Mutating a minibinder against an H-type lectin domain

The binder covers a surface made mostly of loops on an H-type lectin domain-containing protein from Verrucomicrobiota. Valine, leucine, cysteine and tyrosine form a nonpolar patch there, with acidic residues and arginines nearby. The binder, 75 residues long, meets this surface with helices 1 and 3. Every structure described here, and every gain, loss or tie, is estimated by computation rather than measured.

Target sequence: MLLYESIPMYSSSVPWKVLSSNVSVNVLTEGWNLACPEAGAEEEIRMFSMYVAFDAPFLEVPVVQLGLSGFDIDQRDSARLIVKAESITEYGFQATLTTWAGTRVYAAEFNWIAIGP

Starting binder sequence: SRRFIDKTFEEFIKRLRSVKRANKRGDNFGEILAEWDSVLAEVNEFAVLVGAEGEDEVQVLYDALDEIRALLFAN

Predicted complex (target, then binder):
Amino acid sequence: MLLYESIPMYSSSVPWKVLSSNVSVNVLTEGWNLACPEAGAEEEIRMFSMYVAFDAPFLEVPVVQLGLSGFDIDQRDSARLIVKAESITEYGFQATLTTWAGTRVYAAEFNWIAIGP
Amino acid sequence: SRRFIDKTFEEFIKRLRSVKRANKRGDNFGEILAEWDSVLAEVNEFAVLVGAEGEDEVQVLYDALDEIRALLFAN
Repeated sequence: MLLYESIPMYSSSVPWKVLSSNVSVNVLTEGWNLACPEAGAEEEIRMFSMYVAFDAPFLEVPVVQLGLSGFDIDQRDSARLIVKAESITEYGFQATLTTWAGTRVYAAEFNWIAIGP
Repeated sequence: SRRFIDKTFEEFIKRLRSVKRANKRGDNFGEILAEWDSVLAEVNEFAVLVGAEGEDEVQVLYDALDEIRALLFAN
């Protein structure tokens, strides 16, 4: 038999915490490579990654969700931009922005939220 | 041409990143401002040369120049 009665579903002493912030990146960001596709390689996928550190570490690896909240893409291009959190640890994660097919991305803004103990 | 515009745009961005880094390091302010001003003058010439074909790139360059200017004079 199990024991579901020993843990209330709404305990007010939940040890979990929520951290969140907003990140803005653009052509002045070191390593930004999404603004100019290489000649002859316009079909290739291009990626920019940056590390996002948590202000305080989680006790366990948290769940992280990212939401794209803004971008500046050349008005002649189709909008092609993905943002993902990768390599998530108790200390932070890699945020990866991806574009393809010759799209020129001049700026991006995303929110992230991390939830865990 | 598109290739010329792309290459020139990348070169301006590299110079502006260098200005930003030099400012963060605390390098000589007069030299930093002189390079910023030089880039602005060259972007003005670039804008005339490329016209409508390069107007998005030119606007991005002006926005970047403004962002750096704000950093140079921030207290």

Each candidate is made from the working design, the best binder so far, and compared with it. All mutations are in the binder.

1. Q: Ala64, in helix 3, rests against the target's Leu28. Is the A64E variant a weaker or stronger partner? A: Far weaker, by prediction. No reliable binding pose emerges, probably because a carboxylate is costly to strip of water beside a leucine. The starting binder remains the working design.

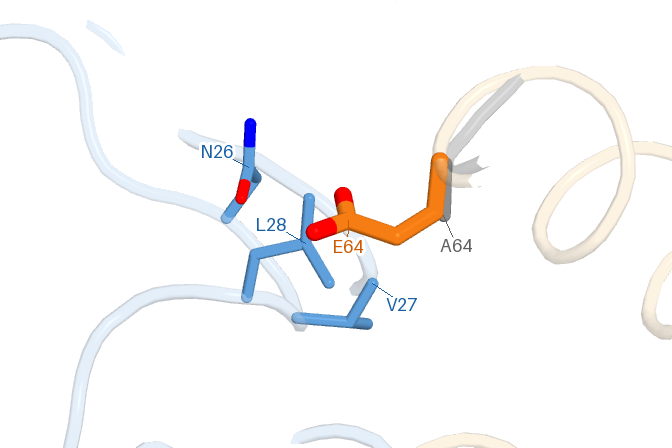
A64E overlaid on the earlier pose near target Asn26, Val27 and Leu28, with the old side chain gray, the new one orange and target residues blue. Dashes in these pictures mark polar contacts in a single prediction; the text goes by what most predictions agree on, which may be fewer bonds.

2. Q: In helix 3, Glu57 pairs with target Arg76 near the like-charged Asp74, while Glu67 hydrogen-bonds to target Asn26 and touches Leu28. How does E57D+E67R change affinity? A: It is predicted to lower it sharply. The binder's placement becomes uncertain. Shortening one acid or reversing the other's charge could be responsible, and both mutations are dropped.

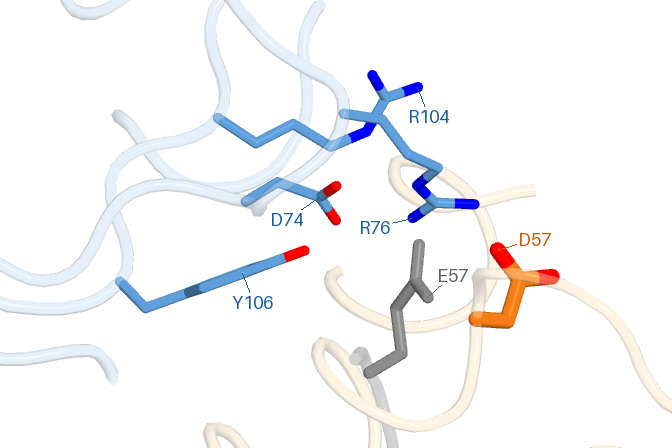
E57D overlaid on the earlier pose, with target Asp74, Arg76, Arg104 and Tyr106.

3. Q: Arg21 in helix 1 forms a salt bridge with target Glu30, and Val60 in helix 3 sits against target Val27 and Tyr106. What would you expect from R21F+V60L? A: Expect much weaker binding. The complex cannot be modelled with confidence. The cause may be the lost charge pair, crowding by leucine, or both.

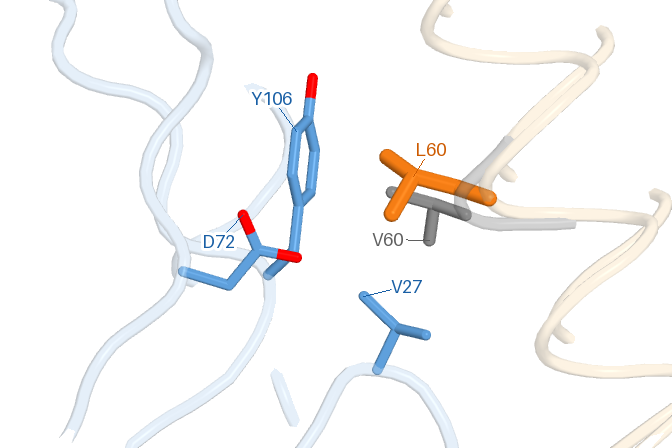
V60L beside target Val27, Asp72 and Tyr106.

4. Q: Binder Val60 and Ala64 together cover target Val27, Tyr106 and Leu28. Does V60F+A64D make a better or a worse binder? A: A far worse one, as computed, with no dependable pose. Asp64 may pay the same price for its charge as Glu64, although the bulky ring at position 60 could also be at fault.

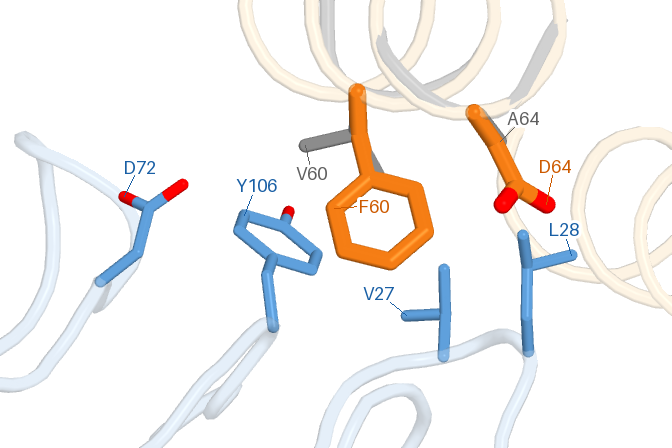
V60F+A64D overlaid on the earlier pose, with target Val27, Leu28, Asp72 and Tyr106.

5. Q: Phe9, in helix 1, lies against target Cys36 and Tyr106. Does F9V favour binding or disfavour it? A: It strongly disfavours predicted binding. No convincing complex forms, which suggests that valine is too short to fill the space the ring occupies.

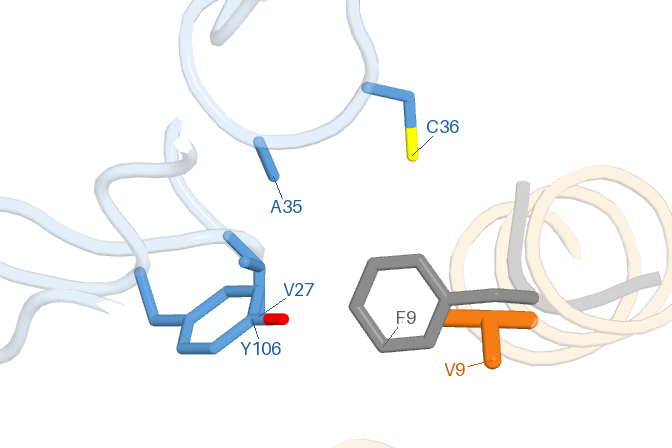
F9V with target Val27, Ala35, Cys36 and Tyr106.

6. Q: Asp6, in helix 1, makes a salt bridge with target Arg104. Is the D6E variant a weaker or stronger partner? A: Apparently neither, in the prediction. Glu6 keeps the bridge, so either length of acid seems to serve. Elsewhere, binder Asp63 nears target Asp72, and binder Arg21 stops packing against target Glu30. The working design keeps Asp6.

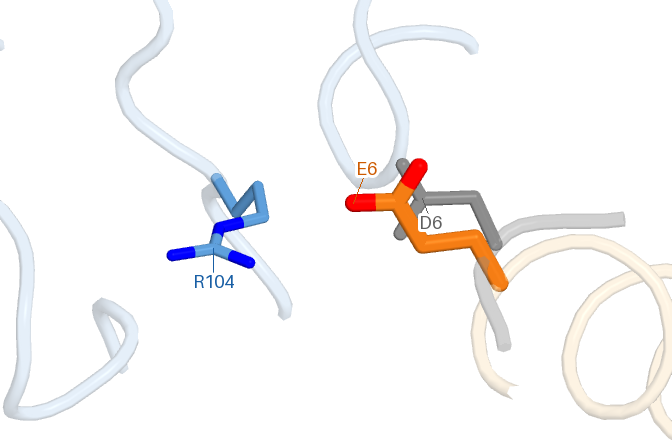
D6E beside target Arg104.

7. Q: Lys20, in helix 1, only grazes target Leu28. How does K20F change affinity? A: Computed affinity falls steeply. The binder has no clear placement, and lysine's slight contact does not explain so large a loss.

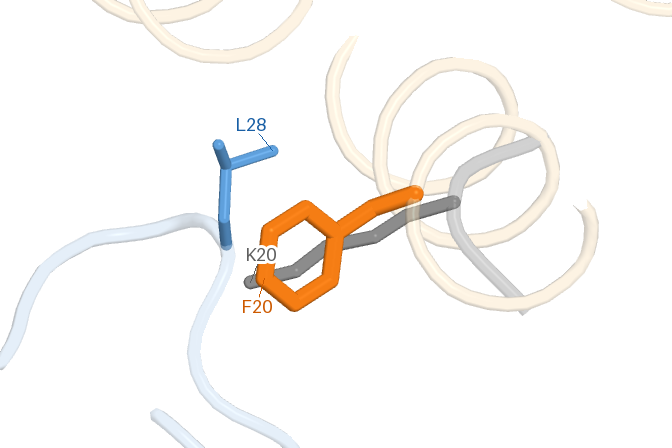
K20F beside target Leu28.

8. Q: Binder Glu67 hydrogen-bonds to target Asn26 and leans on Leu28. What would you expect from E67F? A: Expect roughly unchanged binding. Phe67 keeps the leucine contact but gives up the hydrogen bond, which may be worth little or be offset by nonpolar packing. The mutation is not carried forward.

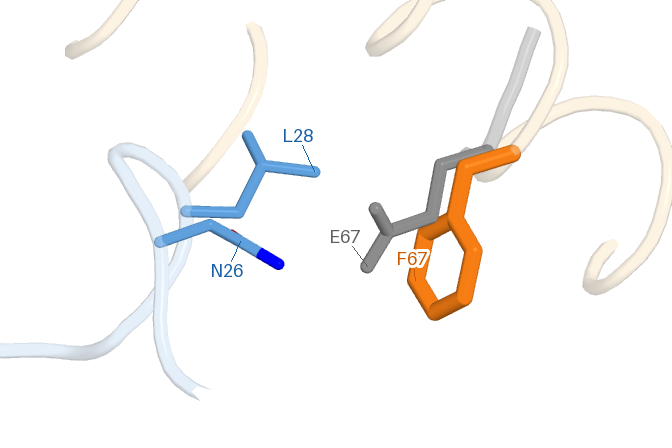
E67F with target Asn26 and Leu28.

9. Q: Binder Val60 nestles against target Val27 and Tyr106. Does V60A make a better or a worse binder? A: A worse one, by prediction. The pose becomes unreliable, plausibly because alanine's lone methyl group leaves a gap over the nonpolar patch.

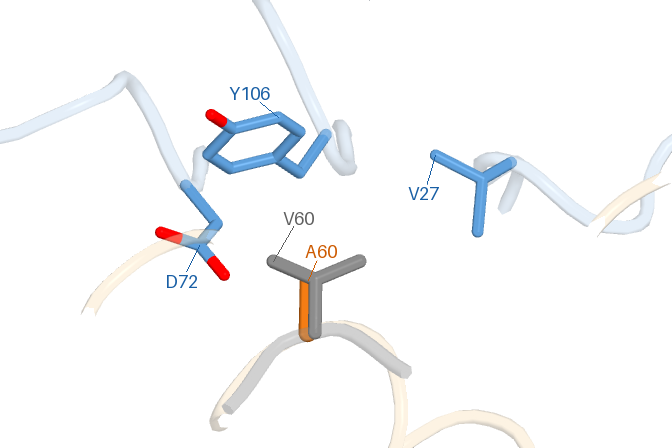
V60A with target Val27, Asp72 and Tyr106.

10. Q: Ile68, in helix 3, contacts target Leu28. Does I68V favour binding or disfavour it? A: It favours predicted binding. Val68 still meets that leucine, while binder Arg21 loses its packing against target Glu30. The smaller side chain may fit more comfortably, but the contacts give no clear reason. I68V enters the working design.

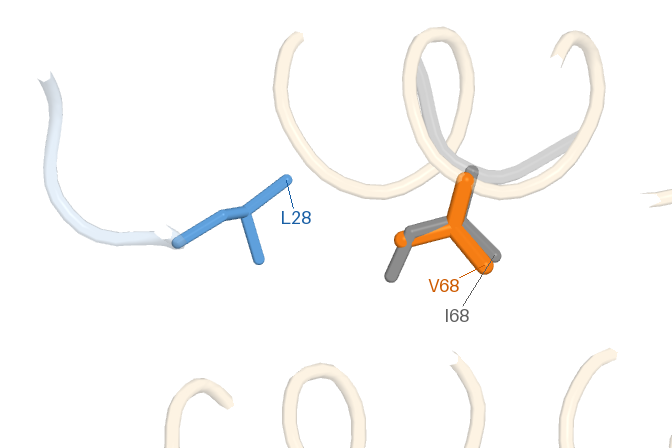
I68V beside target Leu28.

11. Q: In helix 1, Arg2 lies near the target's equally positive Arg76 and Arg104, while Asp6 pairs with Arg104 and touches target Cys36. Is the R2Q+D6S variant a weaker or stronger partner? A: Stronger, as modelled. Gln2 hydrogen-bonds to Arg76, and Ser6 just brushes Cys36. Binder Asp56 gains a salt bridge to Arg76 but loses its bond to the backbone of target Gln75, and binder Glu57 gains a bridge to Arg104. Relief of repulsion is a plausible reason, though neither mutation is tested alone. Both are carried forward.

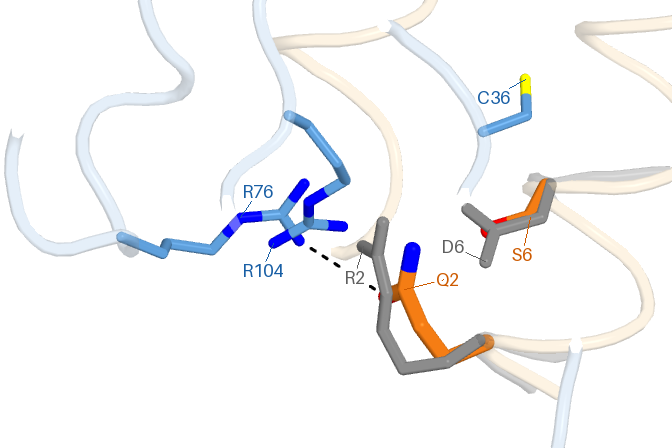
R2Q+D6S with target Cys36, Arg76 and Arg104.

12. Q: Leu16, in helix 1, makes only glancing contact with target Leu28. How does L16S change affinity? A: It is predicted to lower it greatly. No trustworthy pose remains. The target contact hardly accounts for this, so the leucine may instead support the binder's own helical packing.

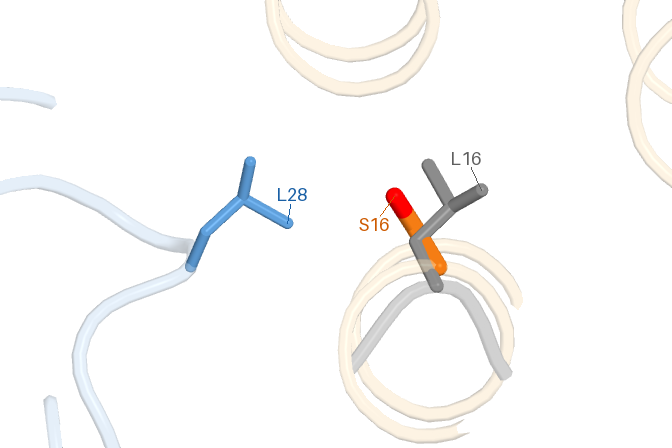
L16S overlaid on the earlier pose, beside target Leu28.

13. Q: Asp56, in helix 3, pairs with target Arg76, hydrogen-bonds to Gln75 and presses against the like-charged Asp74. What would you expect from D56H? A: Expect stronger binding. His56 gives up the salt bridge but hydrogen-bonds to target Asp72 and the Gln75 backbone, and packs against Asp74, Gln75 and Tyr106. A polar ring probably suits this acidic stretch better than another acid does. D56H joins the working design.

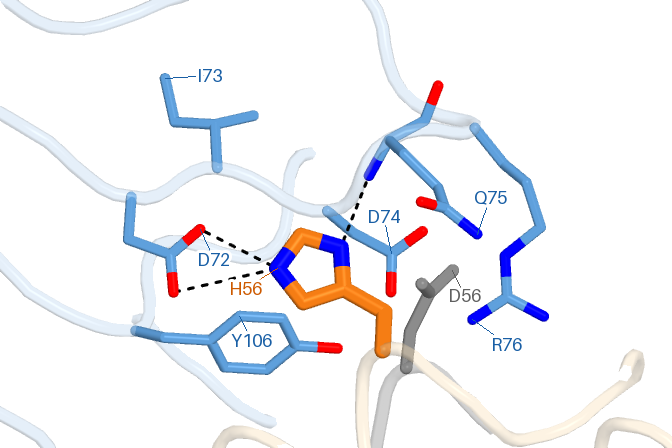
D56H among target Asp72, Ile73, Asp74, Gln75, Arg76 and Tyr106.

14. Q: In helix 1, Ser6 now scarcely reaches target Arg104, while Arg17 hydrogen-bonds to the target backbone at Val27 and Trp32 and rests on Leu28. Does S6L+R17H make a better or a worse binder? A: Neither; predicted binding stays comparable. His17 keeps the Val27 and Leu28 contacts but loses Trp32. Leu6 meets target Cys36 and binder Lys20 settles onto Leu28, so added packing may offset the missing bond. Neither mutation is kept.

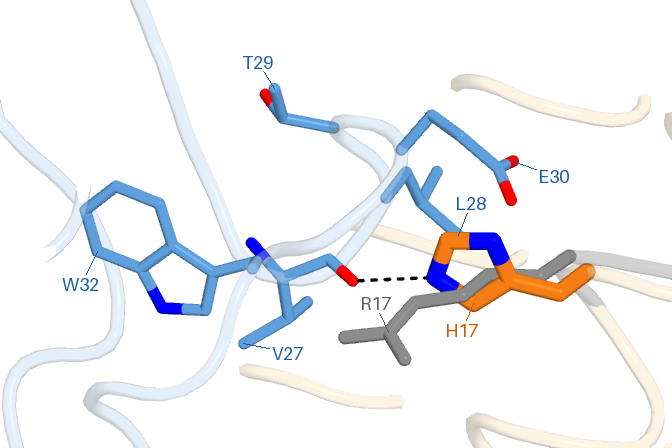
R17H with target Val27, Leu28, Thr29, Glu30 and Trp32.

15. Q: Binder His56 engages target Asp72, Asp74, Gln75 and Tyr106. Does H56G favour binding or disfavour it? A: Disfavours it, by prediction. Gly56 makes no lasting target contact and may also loosen the helix. This suggests that histidine offers more than the absence of a negative charge, and His56 stays.

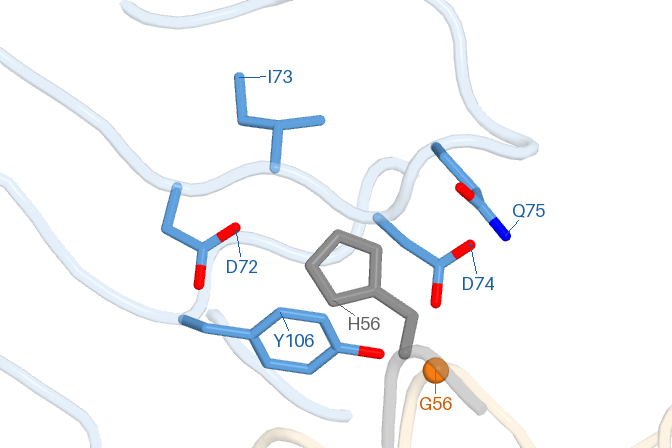
H56G with target Asp72, Ile73, Asp74, Gln75 and Tyr106.

16. Q: Binder Ser6 has only a faint contact with target Arg104. Is the S6E variant a weaker or stronger partner? A: Neither, as computed. Glu6 restores a salt bridge to that arginine, but the attraction perhaps only repays the cost of shedding water and fixing a flexible side chain. The working design keeps Ser6.

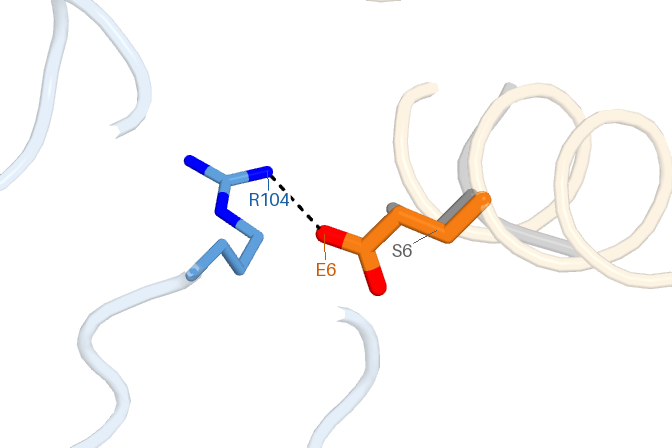
S6E beside target Arg104.

17. Q: Glu53, in helix 3, hydrogen-bonds through its backbone to target Arg76. How does E53W change affinity? A: It is predicted to leave it about the same. Trp53 makes the same backbone bond, which probably explains why the side chain matters little. Glu53 is retained.

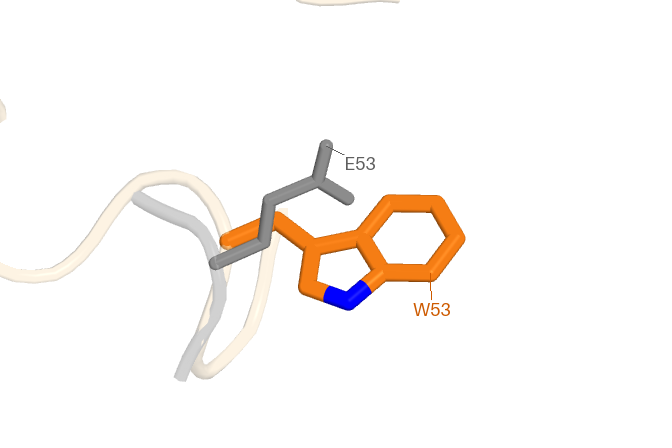
E53W, with no target residue near enough to be drawn.

18. Q: Binder Ala64 sits against target Leu28. What would you expect from A64M? A: Expect little change in binding. Met64 spreads across target Asn26, Val27 and Leu28, but binder Val60 loses Val27 and binder Val68 loses Leu28, so the changes seem to cancel. This tolerance of bulk points to charge as the trouble with A64E. Ala64 stays.

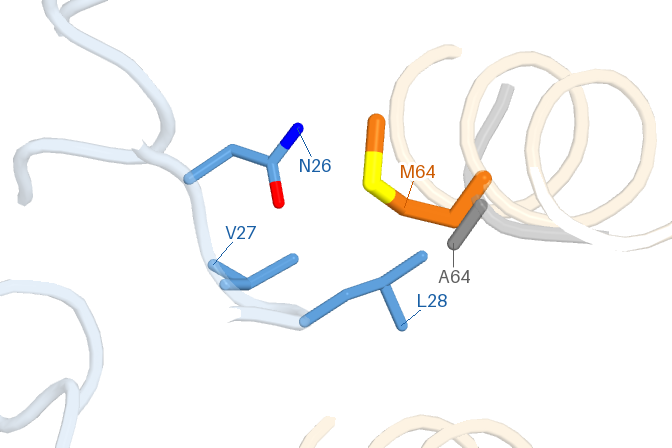
A64M with target Asn26, Val27 and Leu28.

19. Q: Binder Phe9 contacts target Cys36 and Tyr106, and binder Leu16 skims target Leu28. Does F9M+L16Y make a better or a worse binder? A: A much worse one, in the prediction, with no well-defined complex. Methionine may be a poor substitute for the flat ring, or tyrosine may disturb the binder's packing; this candidate cannot separate the two.

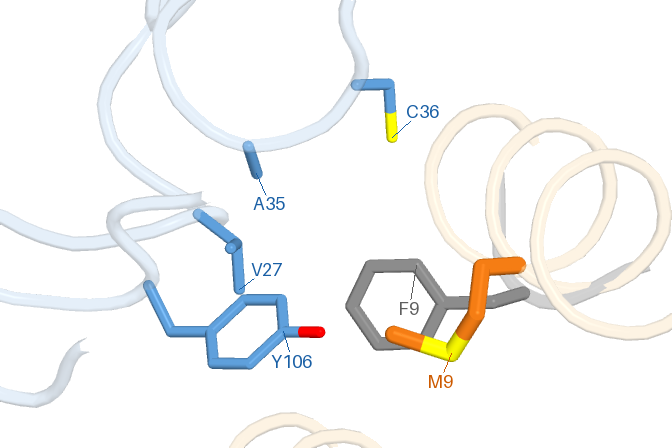
F9M overlaid on the earlier pose, with target Val27, Ala35, Cys36 and Tyr106.

The best design overall is candidate 13, which carries R2Q+D6S+D56H+I68V. It is predicted to bind far better than the starting binder, and its interface is modelled with confidence.

Final binder sequence: SQRFISKTFEEFIKRLRSVKRANKRGDNFGEILAEWDSVLAEVNEFAVLVGAEGEHEVQVLYDALDEVRALLFAN

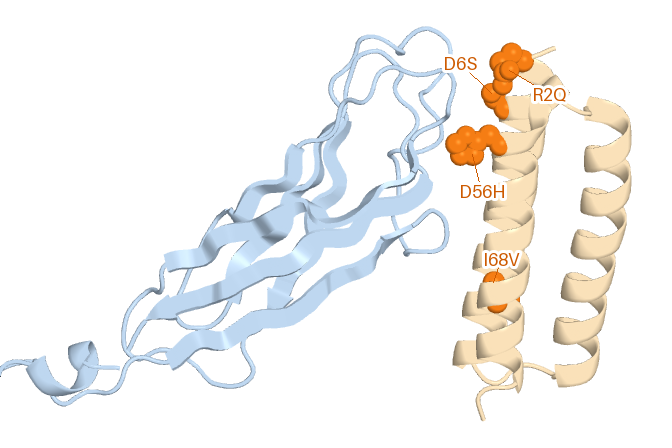
The whole final complex, with the target pale blue, the binder pale orange and the side chains that differ from the start as orange spheres.

The predictions favour a binder that covers the target's Val27, Leu28, Cys36 and Tyr106 with well-fitted nonpolar side chains. On the binder, that means an aromatic ring at position 9, valine at 60, an uncharged residue such as alanine or methionine at 64, and valine over isoleucine at 68. Binder Ile13 and Arg17 also contact this patch, though neither is tested alone.

At the charged edge, the predictions favour histidine at binder position 56, facing target Asp72 and Asp74. They also favour the neutral pair Gln2 and Ser6 near target Arg76 and Arg104, where binder Glu57 supplies the salt bridges. Binder positions 6, 53 and 67 accept some substitutions without gain. The changes to avoid are an acid at 64, a smaller side chain at 9 or 60, glycine at 56, serine at 16 and phenylalanine at 20, even though the residues those last two replace hardly touch the target.